# Fitting an antibody to the helix and strand edge of a DUF59 protein

A surface made of charged side chains and exposed backbone poses a difficult chemical problem: every polar group that a binder buries loses its water and needs a replacement partner. The site considered here, on a DUF59 domain-containing protein from Phycisphaerales, is such a surface. A helix bearing glutamates and an arginine leads through a short loop into a strand, with the amino terminus nearby.

The target sequence is: MEVSTVRLRALSGAPLKDPKVRAMVVATAEAIAERTGVTLAGVHAEDHAVTVTLPLDKLACLGFLAELRRLTNAWYAGKHHGLSLWGDEPDVWDAG

The starting binder, an antibody Fv, is: VH: QVQLTESGPGLVAPSQSLSITCTVSGFSLTDYSVHWVRQPPGKGLEWLVVIFYNDKTYYNSALKSRLSISKDNSKSQVFLKMNSLQTDDTAMYYCARLGSPYYWGQGTTLTVSS VL: DIELTQSPATLSVTPGDSVSLSCRASQSVYKSLHWYQQKSHESPRLLIKYATTLVSGIPSRFSGSGSGTDFTLSINSVETEDFGMYFCQQGLEYPLTFGGGTKLEIK

Folding the sequences together gives this model.
């Protein structure tokens, strides 16, 4: 089984320090997994980033992450005057 | 509000078939998966099966030959069928969303007894 | 299938004691290990998700640790409402599996 880790980093600052933002991000990852049948091997939120581990190859993990980015950016922008939550480049690597 | 409710026959004789219905509200079966889990009296939990929005399914490998799952999206209902019932199939049967947040039905009791 | 082994089968404690419950997986489940509480005649209640994340609304005396194959649920200063059954569940692979449970009972 291939397992990969992906990470989104905040555009600026530490927006996940806000417990409402942190909870929304984690819940969105779990909802995507529930809806699509992709299992989460792990999810970890820091003040400035979220990291998700998935039993998928790197390309498929980037697809999962793109959906997570889209949904959480839309929610965040609605609450924060159109600001984006996430920066430009995700990270991806093998879980090891 | 998300709610799942199980309904079933209660008492069934050995060798007959079980059919239980999970009626859901507060979400669409075209968006989320539903799981079935059972618990024999005084014992642990046993995962049975999941059906996804696109009808993809996974079954407990020990029970796969006797289980089937289906759904009717327009009625918001998920159906569990189990054939060739034996007394050790006596259990509480739950339907659930196993995500965040988790949602469990109240369960429905099946007793298999002659 | 991934087998989960919980120990001990029963813990008898006095309210105020601190306890740890063990769950071991037959192969790595990474952090995809969840802990449930179940009281008599109730549906399971999720306490900890992804090994360490406390679910909203669960008291902070509950905590989880571990990754891979060895996991621990800890209850700091057991309260009377904490008595009941505790199960671990892996969410990494289908079929999903549960541990056999640990009963937490009053001494």
């Amino acid at each position: 089984m291939e397992v990969s880790t992906v990470r989104l980093r905040a555009l600026s600052g530490a927006p996940l320090k806000d417990p409402k933002v942190r909870a929304m991000v984690v819940a969105t990852a779990e909802a995507i997994a529930e809806r699509t049948g992709v299992t989460l091997a792990g999810v970890h939120a820091e003040d400035h980033a979220v990291t998700v581990t998935l039993p998928l190859d790197k390309l498929a993990c980037l697809g999962f992450l793109a959906e997570l980015r889209r949904l959480t950016n839309a929610w965040y922008a609605g609450k924060h005057h159109g600001l984006s939550l996430w920066g430009d480049e995700p990270d991806v690597w093998d879980a090891g | 509000q998300v709610q799942l409710t199980e309904s079933g026959p209660g008492l069934v004789a050995p060798s007959q078939s079980l059919s239980i219905t999970c009626t859901v509200s507060g979400f669409s079966l075209t968006d989320y998966s539903v799981h079935w889990v059972r618990q024999p009296p005084g014992k642990g939990l046993e995962w049975l099966v999941v059906i996804f929005y696109n009808d993809k399914t996974y079954y407990n490998s020990a029970l796969k030959s006797r289980l089937s799952i289906s759904k009717d999206n327009s009625k918001s209902q998920v159906f569990l069928k189990m054939n060739s019932l034996q007394t050790d199939d006596t259990a509480m049967y739950y339907c659930a969303r196993l995500g965040s947040p988790y949602y469990w039905g109240q369960g429905t009791t099946l007793t298999v007894s002659s | 299938d991934i087998e989960l082994t919980q120990s001990p089968a029963t813990l008898s404690v006095t309210p105020g004691d601190s306890v740890s419950l063990s769950c071991r997986a037959s192969q790595s489940v990474y952090k995809s290990l969840h802990w449930y509480q179940q009281k008599s005649h109730e549906s399971p209640r999720l306490l900890i998700k992804y090994a360490t994340t406390l679910v909203s609304g669960i008291p902070s005396r509950f905590s989880g640790s571990g990754s891979g194959t060895d996991f621990t649920l800890s209850i700091n200063s057991v309260e009377t409402e904490d008595f009941g059954m505790y199960f671990c569940q892996q969410g990494l692979e289908y079929p999903l599996t549960f541990g056999g449970g640990t009963k937490l009972e009053i001494k």

All structures and effects described here come from computation rather than experiment. The prefixes H: and L: mark the binder's heavy and light chains, and target residues have no prefix. Numbering is sequential along each chain and follows no antibody scheme. Each design is made from, and compared with, the best one so far, called the template.

## 1. L:L92A

L:L92, in CDR-L3, rests against A41 and forms a backbone hydrogen bond with T39. Mutation to alanine leaves the antibody a much weaker binder in prediction. The variant has no reliable placement on the target. Since alanine can make the same backbone bond, the likely cause is the loss of leucine's nonpolar bulk.

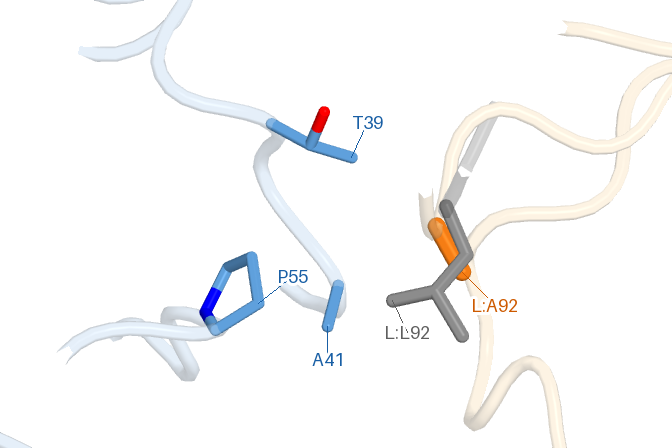
L:L92A is shown with the old side chain in gray, the new one in orange, and target residues T39, A41 and P55 in blue. The close-ups each come from a single predicted structure, whose polar contacts are dashed; only those that persist from model to model count as bonds in the text.

## 2. H:L98I and L:E93R

H:L98, in CDR-H3, has no steady target contact, while L:E93, in CDR-L3, lies against M1. Mutating them to isoleucine and arginine is a probable improvement, and both mutations enter the template. H:I98 grazes E34, L:R93 keeps the M1 contact, and L:S32 stops packing against A41. Arginine's long chain may suit methionine, but neither mutation can be credited separately.

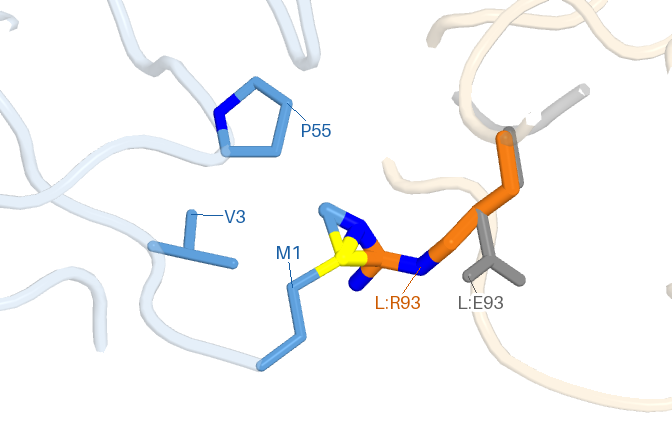
L:E93R is shown with M1, V3 and P55.

## 3. L:Y30P

Proline replaces L:Y30, a CDR-L1 residue that covers V3 and A41. Versus the template, this variant is probably the weaker binder by a wide margin. No dependable complex emerges. Proline removes the aromatic surface and restricts the backbone, which may also disturb the neighboring hydrogen bonds to the target.

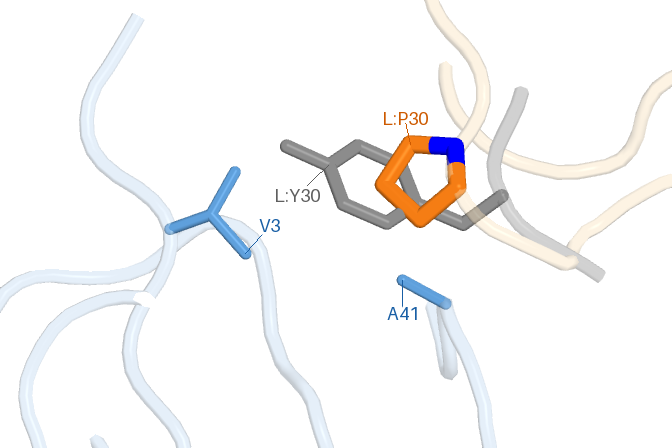
L:Y30P appears beside V3 and A41.

## 4. L:G91T

L:G91, in CDR-L3, makes only glancing contact with T39. If the binder acquires threonine here, the complex is expected to be less stable. The new residue meets T39 just as lightly, so the contacts do not explain the loss. The loop may need glycine's conformational freedom.

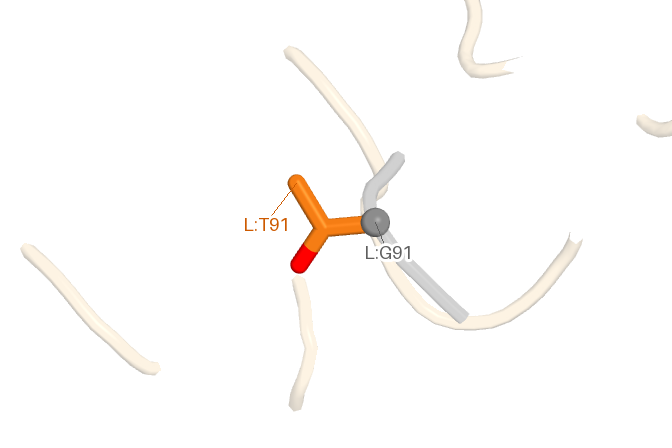
L:G91T is shown with no target residue near enough to draw.

## 5. L:Y94D

L:Y94, also in CDR-L3, leans on T39. With aspartate in its place, the binder is predicted to grip the target far worse. Its position on the target becomes uncertain. A short carboxylate presumably cannot supply what the large, neutral phenol offers this loop.

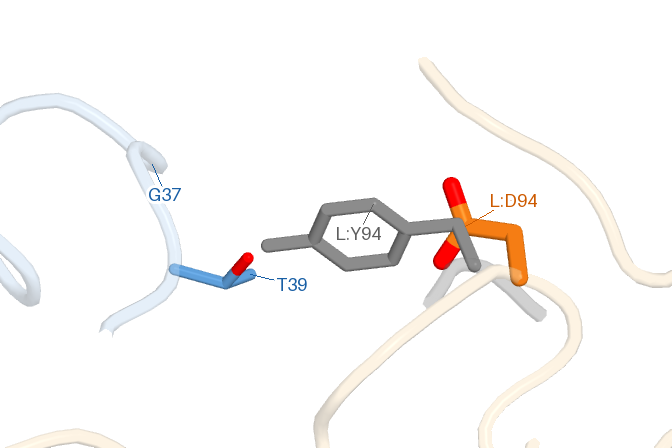
L:Y94D is laid onto the template's pose beside G37 and T39.

## 6. H:S33D

H:S33, in CDR-H1, sits at the fringe of E34. The computed effect of aspartate here is strongly detrimental. The variant finds no convincing binding mode, plausibly because the added negative charge repels the glutamate.

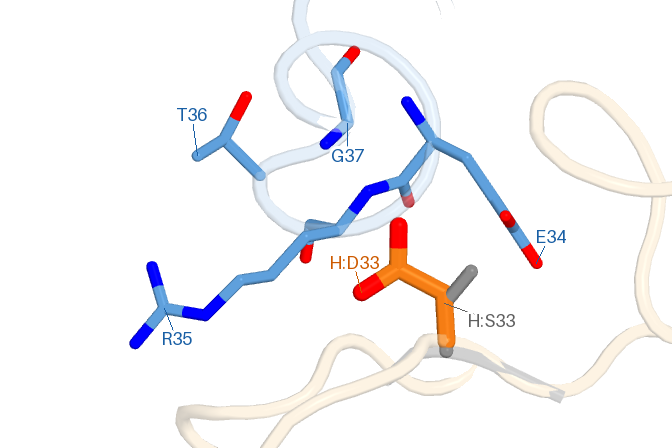
H:S33D is superposed on the template's pose near E34, R35, T36 and G37.

## 7. L:S32W

L:S32, in CDR-L1, hydrogen-bonds to the backbone of L40. Tryptophan at this position is predicted to leave a far weaker binder. No bound arrangement can be assigned with confidence. The indole lacks serine's hydroxyl and is probably too large for a position so close to the target backbone.

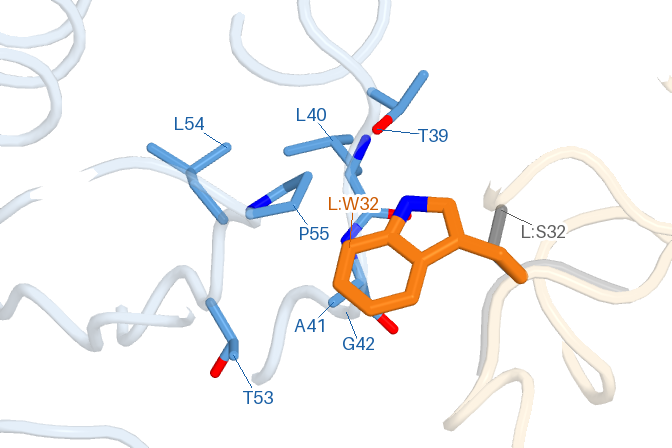
L:S32W is laid onto the template's pose among target residues including T39, L40, A41 and P55.

## 8. H:Y53L

In the template, H:Y53 of CDR-H2 only brushes R35 and T36. Its mutation to leucine is a probable wash and is not carried forward. Leucine packs against R35, H:S33 gains hydrogen bonds to E34, and L:S32 again packs against A41. However, the H:R97 salt bridge to E34 disappears, as does the packing of H:F52 with T36 and of L:L92 with P55. The gains and losses appear to cancel.

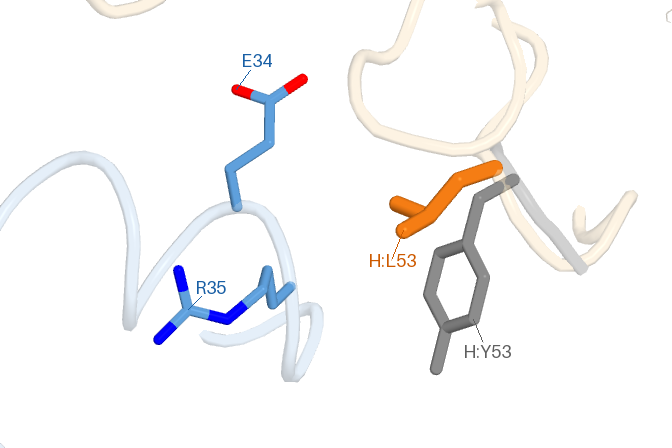
H:Y53L is shown near E34 and R35, with the template laid onto the new pose.

## 9. H:G99D

Aspartate replaces H:G99, a CDR-H3 residue in marginal contact with E34. Against the template, this variant is probably much the weaker binder. It cannot be placed reliably. As with H:S33D, repulsion from E34 is a reasonable inference, although the loop may also lack room for a side chain.

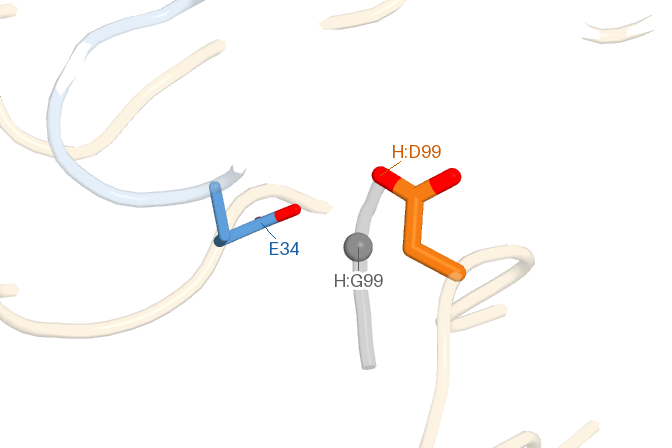
H:G99D appears beside E34.

## 10. H:F52L and L:R93S

H:F52, in CDR-H2, lies over T36 and G37, and L:R93 lies against M1. Assuming the binder acquires leucine and serine at these respective positions, the complex is expected to be about as stable as before, so the template stands. H:L52 keeps both contacts, whereas L:S93 scarcely reaches M1. New packing of L:L92 against M1 and of H:Y53 against T36 may compensate for the smaller side chains.

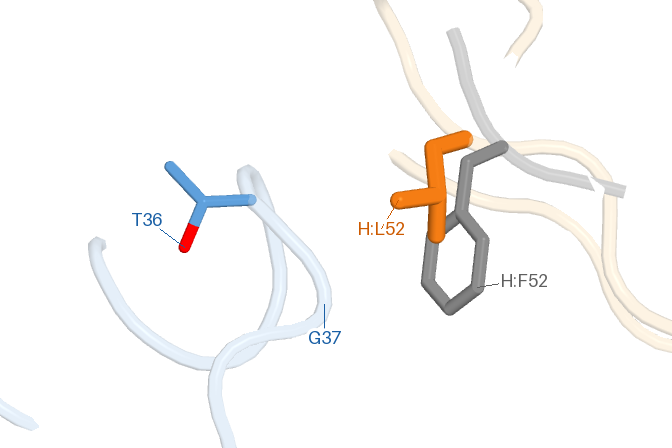
H:F52L is shown with T36 and G37.

## 11. H:P101A

H:P101, in CDR-H3, only skims E34. With alanine here, the modelled binder grips the target better, and this design becomes the template. Alanine itself makes equally little contact, but its neighbor H:S100 exchanges a hydrogen bond to E30 for backbone and side-chain bonds to E34. Removing the proline ring probably lets the loop turn its donors toward that glutamate.

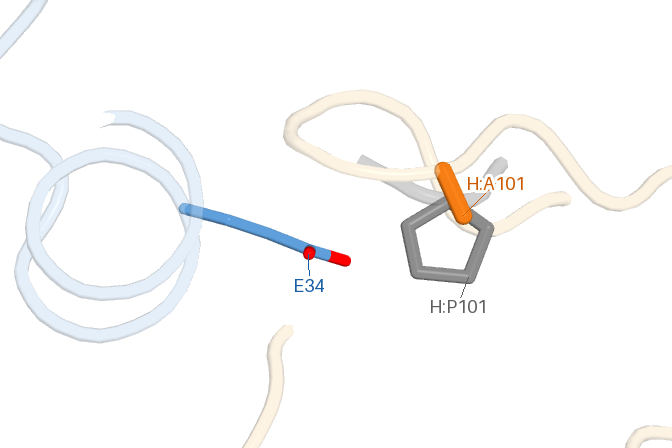
H:P101A is shown next to E34.

## 12. H:S100K and L:S32H

This design changes two serines, H:S100 to lysine and L:S32 to histidine. The first packs against E30 and A31 and hydrogen-bonds to E34, while the second bonds to the L40 backbone. The predicted effect on binding is severely detrimental. No well-defined complex results. Both mutations replace a small hydrogen-bonding side chain with a larger one, and either could be responsible.

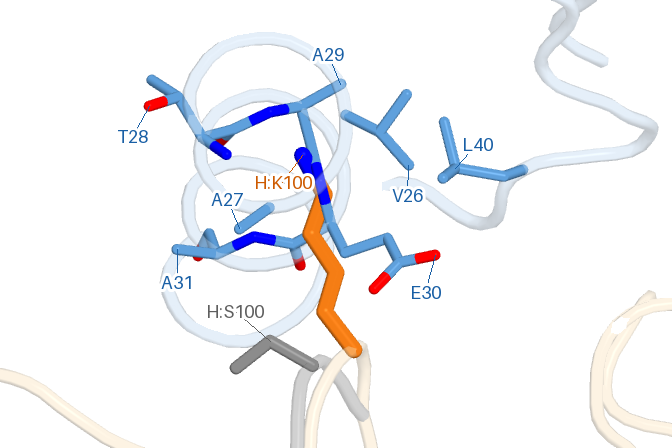
H:S100K is laid onto the template's pose among target residues including A27, E30, A31 and L40.

## 13. L:K49Y and L:G91N

The framework residue L:K49 forms a salt bridge with E30, and L:G91 lightly contacts T39. Mutating them to tyrosine and asparagine leaves a much weaker predicted binder. Its bound geometry is unresolved. Tyrosine cannot preserve the charge pair, and asparagine may strain the loop, but their contributions cannot be separated.

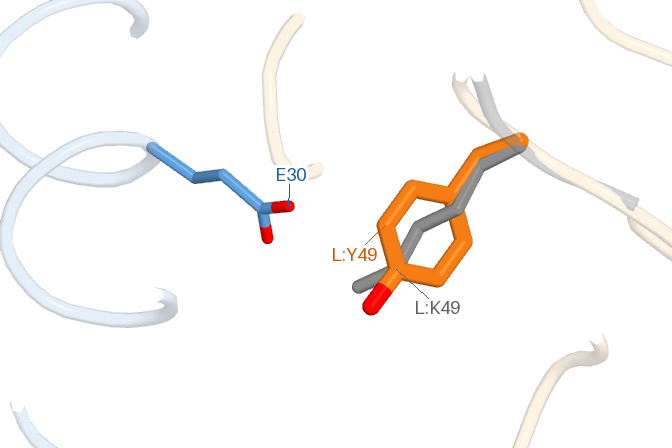
L:K49Y is superposed on the template's pose beside E30.

## 14. L:Y94F

This mutation removes only the hydroxyl from L:Y94, which rests on T39. The result is a probable impairment, and a large one. Phenylalanine loses the T39 packing and merely grazes G37, while H:F52 comes away from T36. Together with L:Y94D, this suggests that the whole phenol matters. The hydroxyl may help position the ring, though no hydrogen bond from it to the target is evident.

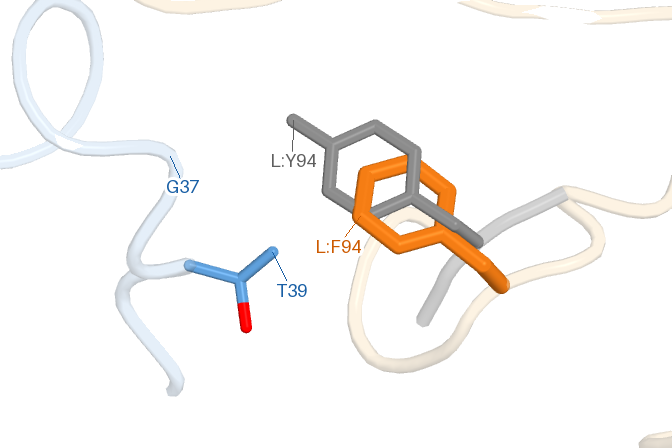
L:Y94F appears with G37 and T39.

## 15. L:K49Q

Glutamine replaces L:K49, the salt-bridge partner of E30. Relative to the template, the variant is probably a far weaker binder. Glutamine makes only faint contact with V26 and E30, and the binder shifts, losing the H:F52 packing against T36 and the H:S100 backbone bond to E34. The charge pair therefore seems to help orient both chains.

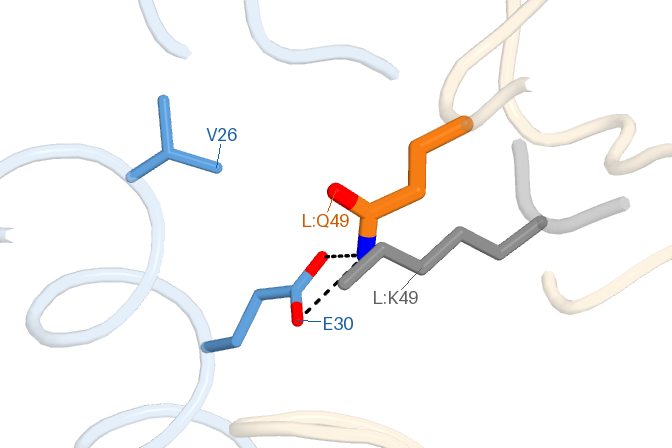
L:K49Q is shown with V26 and E30.

## 16. H:S100K

Lysine is now introduced alone at H:S100, where serine contacts E30 and A31 and hydrogen-bonds to E34. With this mutation, the complex is expected to be less stable. Lysine retains the packing and the backbone bond and also reaches A27, but the side-chain bond to E34 is gone. A well-placed hydroxyl apparently outweighs a positive charge near the acidic helix. The milder loss than in design 12 suggests that L:S32H added harm there.

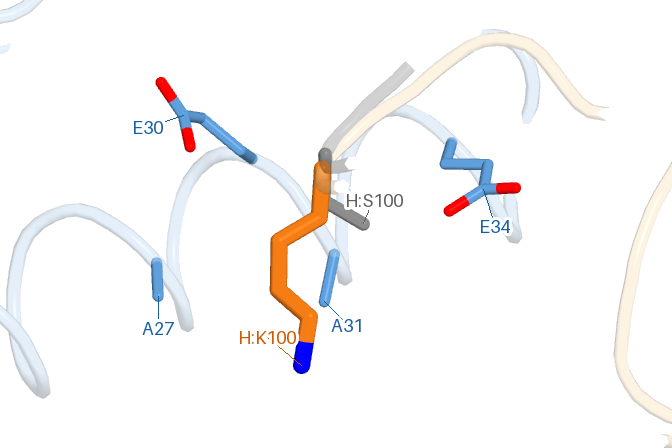
H:S100K appears with A27, E30, A31 and E34.

## 17. L:K31E

L:K31, in CDR-L1, pairs with A41 through a backbone-to-backbone hydrogen bond. With glutamate here, the binder is predicted to grip the target better, and the mutation joins the template. The backbone bond persists, while glutamate packs against G42 and H44 and hydrogen-bonds to H44. Its carboxylate is likely a better partner for the imidazole than lysine's ammonium group.

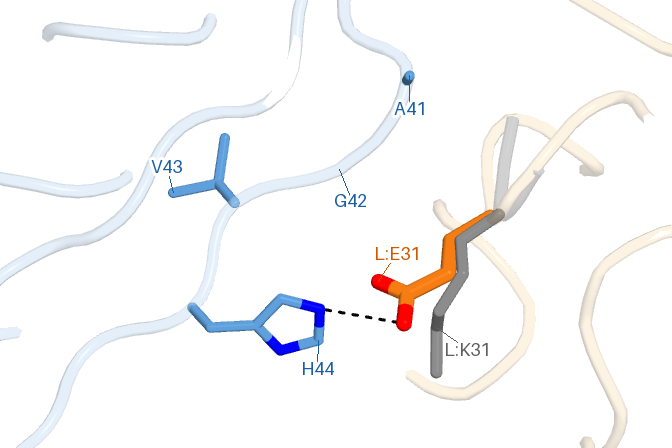
L:K31E is shown along A41, G42, V43 and H44.

## 18. L:E31Y

Tyrosine replaces L:E31, which engages G42, H44 and the A41 backbone. The computed effect on binding is detrimental, and glutamate is retained. Tyrosine keeps only the A41 bond, and elsewhere H:T30 loses a backbone hydrogen bond to R35. Like lysine, tyrosine fails to engage H44, which supports a specific role for the carboxylate.

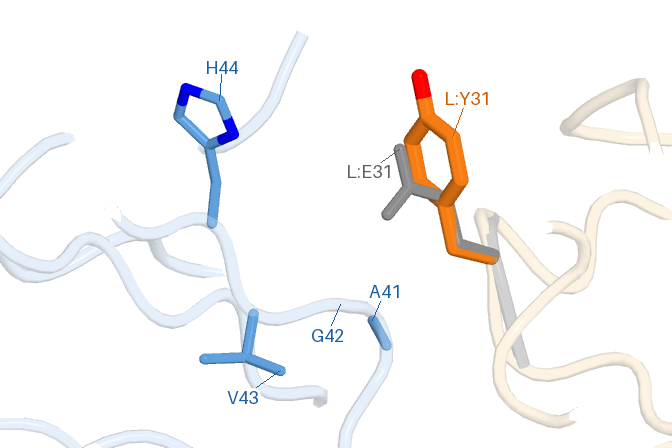
L:E31Y is shown along A41, G42, V43 and H44.

## The final design and the preferences of the site

Design 17 is the best overall. It carries H:L98I, H:P101A, L:K31E and L:E93R, and is predicted to bind far better than the starting antibody.

Its sequence is: VH: QVQLTESGPGLVAPSQSLSITCTVSGFSLTDYSVHWVRQPPGKGLEWLVVIFYNDKTYYNSALKSRLSISKDNSKSQVFLKMNSLQTDDTAMYYCARIGSAYYWGQGTTLTVSS VL: DIELTQSPATLSVTPGDSVSLSCRASQSVYESLHWYQQKSHESPRLLIKYATTLVSGIPSRFSGSGSGTDFTLSINSVETEDFGMYFCQQGLRYPLTFGGGTKLEIK

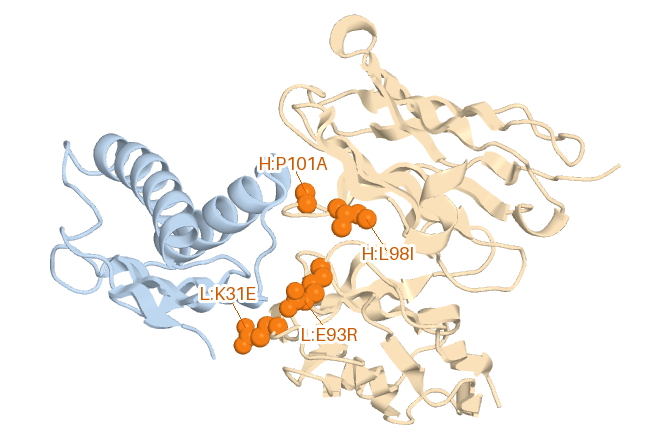
The final complex is shown with the target in pale blue, the binder in pale orange, and the side chains that differ from the start as orange spheres.

Along the helix, the predictions favor complementary charges and precisely placed donors. L:K49 pairs with E30, H:R97 with E34, and H:D31 with R35. A small hydroxyl at H:100 supplies further bonding to E34 when H:101 is alanine instead of proline. Acidic residues at H:33 or H:99, lysine at H:100 and a neutral residue at L:49 are all disfavored.

Along the loop and strand, the predictions favor backbone pairing supported by close packing: tyrosine at L:30 over V3 and A41, leucine at L:92 against A41 and P55, and tyrosine, complete with its hydroxyl, at L:94 against T39. They also favor a carboxylate at L:31 for H44, serine at L:32 for the L40 backbone, and glycine at L:91. H:52, H:53 and L:93 appear more tolerant of change. The mutations to avoid on this side, by prediction, are those that trim the packing residues at L:30, L:92 and L:94 or add bulk at L:32 and L:91.